Engineer: The target is a bacterial NIF system FeS cluster assembly NifU N-terminal domain-containing protein.

Target sequence: MNDDEFEAAVAKIQQEVLSDVRRAFGDVGFERWRKTRYHGRMNDADSFARIRGRCGDTMEIYLKFRDGVVQKATYFTDGCGSSALCGSFTAELAMGRNPDEVCRITGADVLKELGTFPKDEEHCAALAVETLQEALHQYMLNETGQRSEGAAK

Starting minibinder: SKKERYIERFIRRLERFERRYGIDLSKAKEAFREALREKVSEEEAERMVNAFLRLLSMAGTKEILANILEKILRAFFPEYAPIVEDIKKAVENN

Predicted complex (target, then binder):
Amino acid sequence: MNDDEFEAAVAKIQQEVLSDVRRAFGDVGFERWRKTRYHGRMNDADSFARIRGRCGDTMEIYLKFRDGVVQKATYFTDGCGSSALCGSFTAELAMGRNPDEVCRITGADVLKELGTFPKDEEHCAALAVETLQEALHQYMLNETGQRSEGAAK
Amino acid sequence: SKKERYIERFIRRLERFERRYGIDLSKAKEAFREALREKVSEEEAERMVNAFLRLLSMAGTKEILANILEKILRAFFPEYAPIVEDIKKAVENN
């Protein structure tokens, strides 16, 4: 099989699977799956966390605060599409919020934003939010340590 | 070798799906390992495995996973197509 035939076969498989993906995640989840937001590791984050869930997926959440609210949030995961969707919407929910608001974000809030979502994959929302809460906890610890330096962010 | 590292990357991804869904993909793992070793050149291995991993990233349910594995086998390793029944059985029995 030459290179052109290989790429055509891969593209055909991808097209055949897309309808199954859309059915599993619904329109909201499908569009975010197709073009994700908030993805990446953040080198200049104020805090981050990394948690390996019982399913074997690892979720990373990075936070940067400015003027008391989340200025930038990103996720990184080695999980499949379900984990990526949950990471993306978790990061989105954190944007612009202060620590009190962030700490109230739940897995149910993430699933509500997604709407249609495979029941077997709902644990991905819990993992993403747990990772967000740990990243927030690390931020609050860092801020306590930085008060003696006279700087607040 | 470089090819063996790509093969192991693919196999580890299948092992993660086994844990995620509580399913046994032993026959699929054996078939893919053998197929990649025997049918794929050292030069092609990176491109092929990376493409297969991209397809597997679309799996949002165990049924979609099984469908992707079936399509890969039928398209690229048709002599291993009989293993598809084992994959489907593993997914159905969970």

Analyst: All structures and binding changes here are computed predictions, not measurements.

Engineer: What does changing the binder's asparagine 67 to alanine do? It sits in helix 4 and hydrogen-bonds to target Asp20.

Analyst: Predicted affinity holds steady, so the starting design remains the reference, the best so far. Ala67 only grazes Asp20, which suggests the hydrogen bond is dispensable.

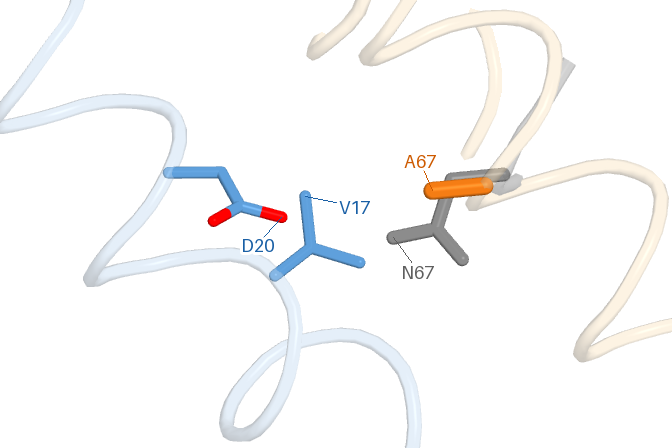
Asparagine 67 to alanine near target Val17 and Asp20, with the old side chain gray, the new one orange and target residues blue. Dashes in these pictures mark polar contacts in a single prediction; the discussion ignores those that don't recur across predictions.

Engineer: Ile64, in the same helix, rests against target Asp20. What about isoleucine 64 to arginine?

Analyst: Predicted affinity decreases, and isoleucine stays. Arg64 lies against target Val21 and forms no salt bridge with Asp20. A long, charged side chain probably suits that nonpolar neighbor poorly.

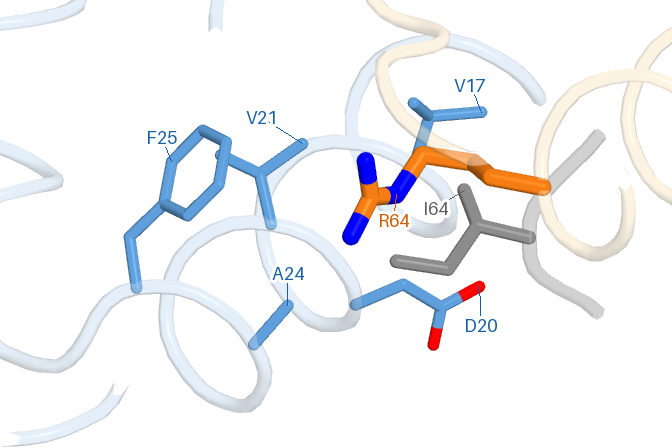
Isoleucine 64 to arginine, with target Asp20, Val21 and Phe25.

Engineer: How about arginine 13 to isoleucine, methionine 48 to phenylalanine and leucine 73 to valine together? Arg13 in helix 1 grazes target Asp78, Met48 in helix 3 contacts target Phe6, and Leu73 in helix 4 has no consistent partner.

Analyst: Predicted affinity is about the same, and none is kept. Phe48 still meets Phe6, while Ile13 and Val73 make no lasting target contact. The ring seems to do much the same job as methionine.

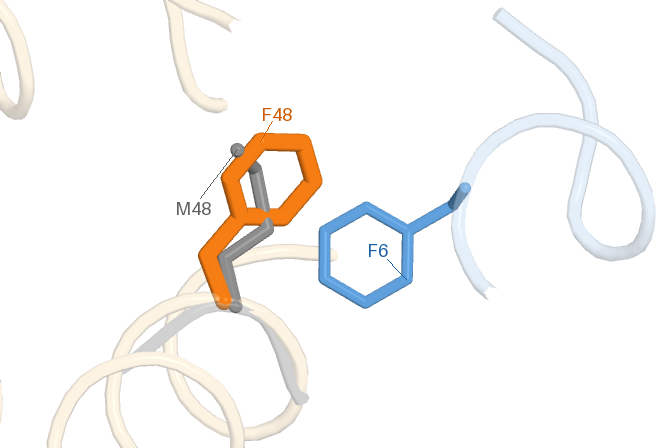
Methionine 48 to phenylalanine beside target Phe6, with the old binder overlaid on the new pose.

Engineer: Another variant combines arginine 19 to lysine, phenylalanine 52 to arginine and leucine 55 to glutamate. Arg19 in helix 1 brushes target Cys55. In helix 3, Phe52 brushes target Phe6, and Leu55 nestles against target Val10, Ile13 and Gln14.

Analyst: This decreases predicted affinity, so the reference stands. Lys19 still brushes Cys55, Arg52 skims leucine's former partners, and Glu55 contacts target Val17 instead. Binder Ala51 also loses target Phe6 and Val10. Placing charges against a largely hydrophobic surface is the likely cost, though no single substitution can be blamed.

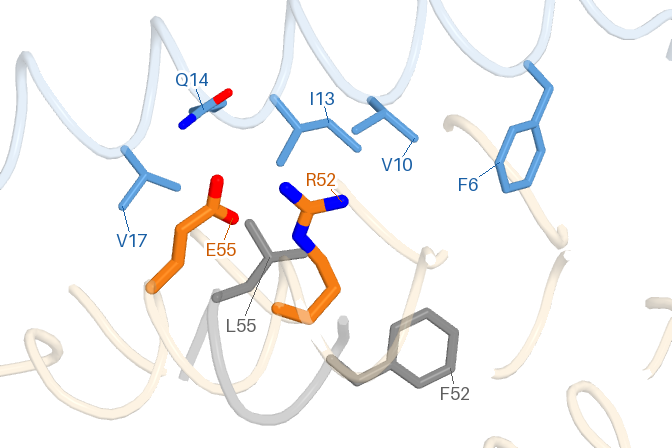
Leucine 55 to glutamate and phenylalanine 52 to arginine, with target Val10, Ile13, Gln14 and Val17.

Engineer: Phe76 in helix 4 covers target Met1, Phe6, Ala9 and Val10. What comes of phenylalanine 76 to tyrosine?

Analyst: There is little change in predicted affinity, so phenylalanine remains. Tyr76 retains most of the packing and hydrogen-bonds to the target backbone at Phe6 and Val10. Those bonds may only repay the cost of taking the hydroxyl out of water.

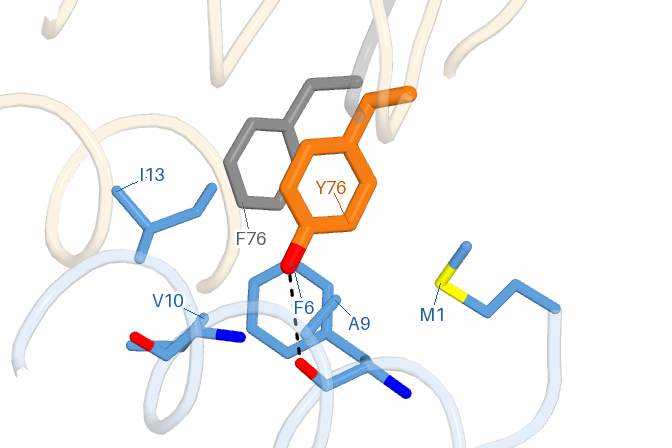
Phenylalanine 76 to tyrosine, with target Met1, Phe6, Ala9 and Val10.

Engineer: And isoleucine 64 to valine, back at the contact with target Asp20?

Analyst: Predicted affinity stays level, and the reference is unchanged. Val64 keeps that contact, so a smaller branched, nonpolar side chain appears sufficient.

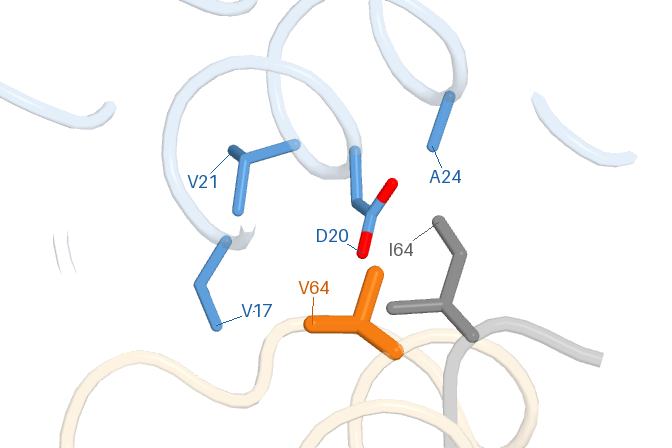
Isoleucine 64 to valine, with target Asp20 and Val21.

Engineer: Ile68 in helix 4 leans on target Val17. What about isoleucine 68 to leucine?

Analyst: The variant matches the reference in predicted affinity and is not adopted. Leu68 also reaches Val17, which seems to accept either hydrophobic shape.

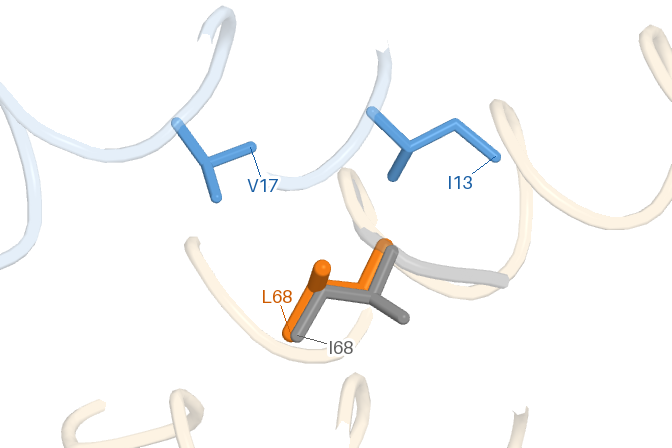
Isoleucine 68 to leucine, with target Ile13 and Val17.

Engineer: What does phenylalanine 76 to glutamate do, where the ring meets target Met1, Phe6, Ala9 and Val10?

Analyst: Predicted affinity hardly moves, and Phe76 stays. Glu76 keeps only Met1 and Phe6 as partners. Tolerating both a charge and reduced packing suggests this position contributes little.

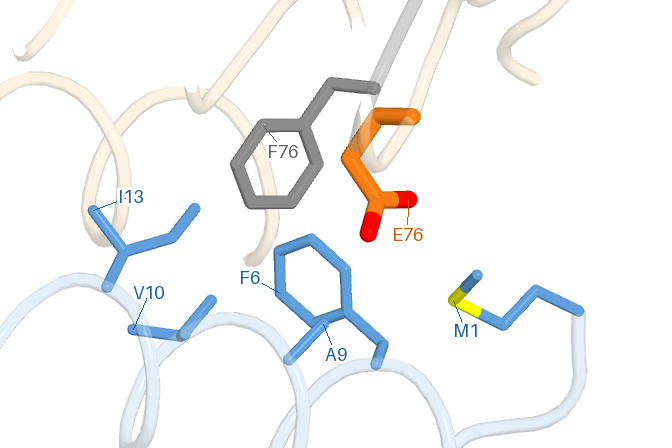
Phenylalanine 76 to glutamate, with target Met1, Phe6, Ala9 and Val10.

Engineer: Ile72 in helix 4 makes only glancing contact with target Ile13. How does isoleucine 72 to leucine fare?

Analyst: Predicted affinity increases, and this becomes the reference. Leu72 still only grazes Ile13. Elsewhere, binder Gly60 gains a backbone hydrogen bond to target Ser82, and binder Leu55 loses target Val10. The binder may settle differently, but the local contacts do not explain the gain.

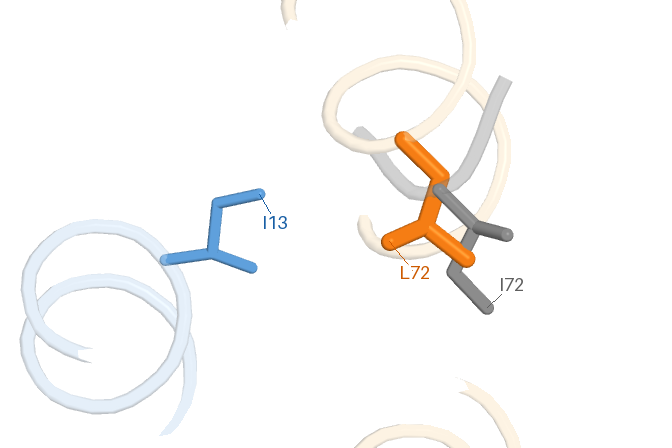
Isoleucine 72 to leucine beside target Ile13.

Engineer: Now take phenylalanine 17 to methionine, glycine 60 to histidine and phenylalanine 76 to tyrosine. Phe17 in helix 1 contacts target Cys80, Gly60 in the loop before helix 4 bonds to target Ser82, and Phe76 covers target Met1, Phe6 and Ala9.

Analyst: Together they leave predicted affinity about where it is, and none carries forward. His60 lies against target Val21, Phe25, Cys80 and Gly81, hydrogen-bonding to Trp33 and the Gly81 backbone instead of Ser82. Met17 loses Cys80, and Tyr76 again bonds to the target backbone. Gains and losses may cancel, but they cannot be separated here.

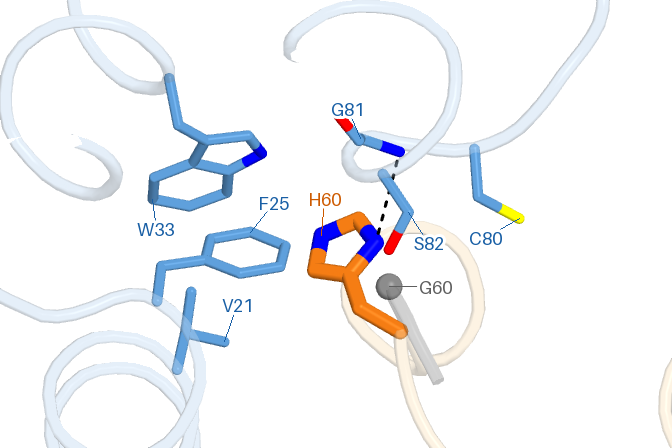
Glycine 60 to histidine, with target Val21, Phe25, Trp33 and Gly81.

Engineer: What about leucine 55 to phenylalanine, asparagine 67 to serine and lysine 71 to asparagine? Leu55 touches target Ile13 and Gln14, and Asn67 bonds to target Asp20. Lys71 in helix 4 lies along target Ile13 and forms a salt bridge with Glu16.

Analyst: The combination increases predicted affinity and is the new reference. Phe55 spans target Val10, Ile13 and Gln14, Ser67 keeps the Asp20 bond, and Asn71 retains Ile13 without the salt bridge. Binder Met48 and Ala51 lose their packing against the target. Broader coverage by the ring is a plausible reason, although its effect is not isolated.

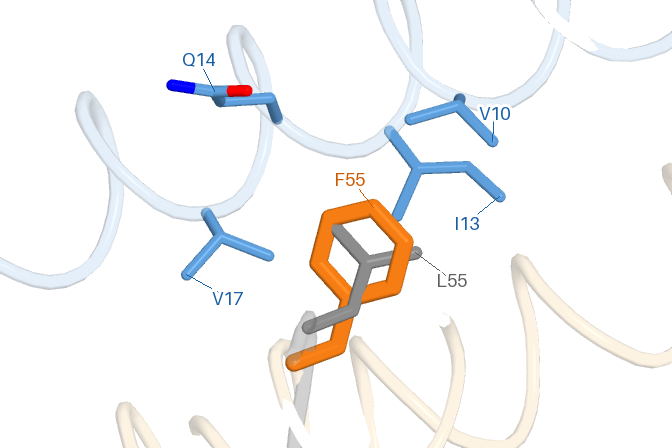
Leucine 55 to phenylalanine, with target Val10, Ile13 and Gln14.

Engineer: Ser67 now hydrogen-bonds to target Asp20. What happens on reverting serine 67 to asparagine?

Analyst: Predicted affinity is essentially unchanged, so serine stays. Asn67 makes the same bond, which points to position 55, position 71 or both as the source of the preceding gain.

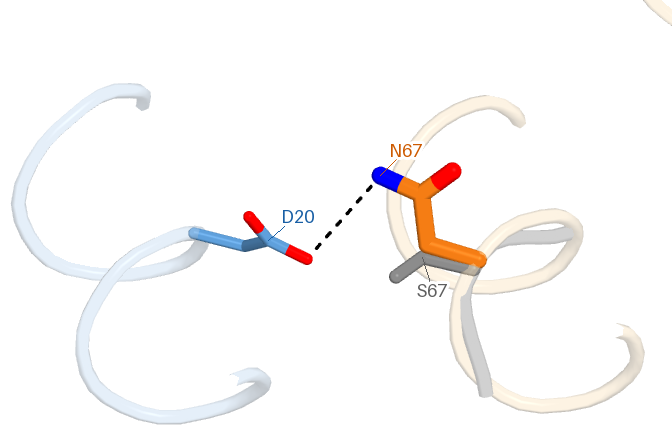
Serine 67 to asparagine beside target Asp20.

Engineer: Arg47 in helix 3 forms a salt bridge with target Asp3 and rests on Phe6. What follows from arginine 47 to asparagine?

Analyst: No real shift in predicted affinity follows, and arginine is retained. Asn47 loses the bridge and scarcely reaches Phe6, while binder Met48 regains that ring. Either the bridge matters little or other packing compensates.

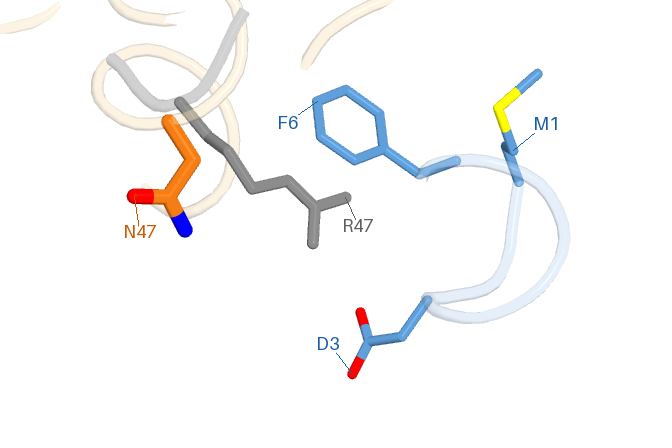
Arginine 47 to asparagine, with target Asp3 and Phe6.

Engineer: And glycine 60 to proline, where the loop's backbone bonds to target Ser82?

Analyst: Predicted affinity decreases sharply, so the reference holds. Pro60 contacts target Val21, Phe25 and Gly81, but the Ser82 bond disappears, as does the salt bridge from binder Arg20 to target Glu121. Proline is rigid and lacks a backbone amide hydrogen, so it may distort how the loop sits.

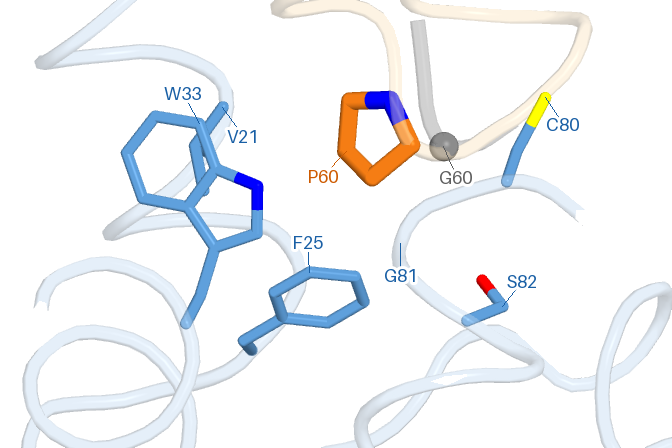
Glycine 60 to proline, with target Val21, Phe25, Gly81 and Ser82.

Engineer: From the same glycine, bonded to target Ser82, what does glycine 60 to methionine do?

Analyst: Here predicted affinity increases, making this variant the reference. Met60 preserves the backbone bond and fits against target Val21, Phe25, Trp33 and Gly81, while binder Thr61 also gains Phe25. A flexible, nonpolar side chain probably fills this hydrophobic patch without straining the loop.

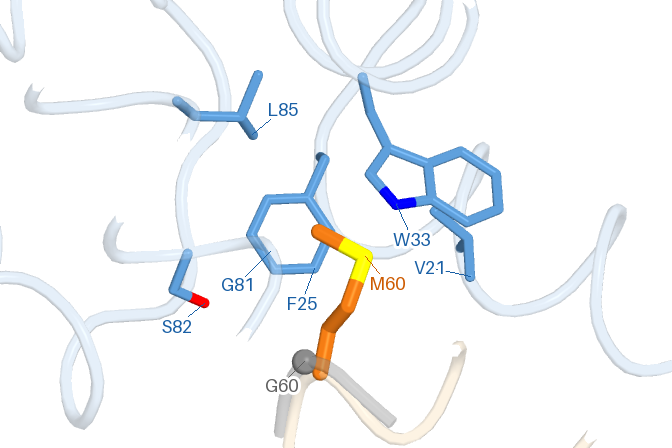
Glycine 60 to methionine, with target Val21, Phe25, Trp33 and Ser82.

Engineer: With Met60 against target Val21, Phe25, Trp33 and Gly81, what about methionine 60 to alanine?

Analyst: There is a large decrease in predicted affinity, and methionine stays. Ala60 keeps the bond to target Ser82 but packs only against Phe25, which binder Thr61 loses. The backbone bond alone apparently cannot replace the longer side chain's reach.

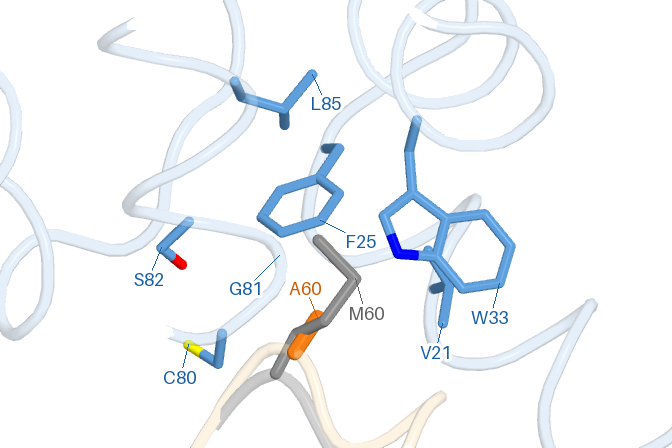
Methionine 60 to alanine, with target Val21, Phe25, Trp33 and Ser82.

Engineer: Which design is best overall?

Analyst: It is the one carrying Phe55, Met60, Ser67, Asn71 and Leu72. Its predicted affinity is far above that of the starting design, and its interface is modelled with confidence.

Final sequence: SKKERYIERFIRRLERFERRYGIDLSKAKEAFREALREKVSEEEAERMVNAFLRFLSMAMTKEILASILENLLRAFFPEYAPIVEDIKKAVENN

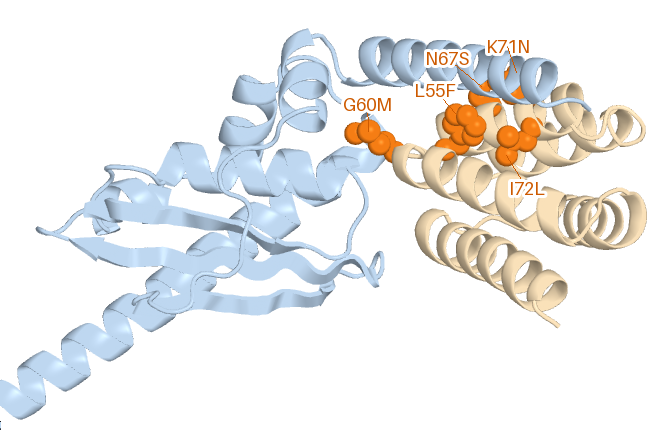
The whole final complex, with the target pale blue, the binder pale orange and side chains that differ from the start as orange spheres.

Engineer: So what does this target want from a binder?

Analyst: The predictions most clearly favor a long, flexible, nonpolar side chain at binder position 60, reaching target Val21, Phe25 and Trp33 while the backbone bonds to Ser82. They also favor hydrophobic coverage of the target helix from Val10 to Val21: phenylalanine at binder position 55, supported only as part of a combination, and aliphatic residues at 64 and 68. Leucine is preferred to isoleucine at 72, for unclear reasons.

Binder Arg20 forms salt bridges with target Asp57 and Glu121, and binder Lys62 with target Asp120, but no variant tests their importance. Binder positions 47, 67 and 76 appear tolerant. The predictions argue against proline or alanine at 60, arginine at 64, and probably charges at 52 and 55 together.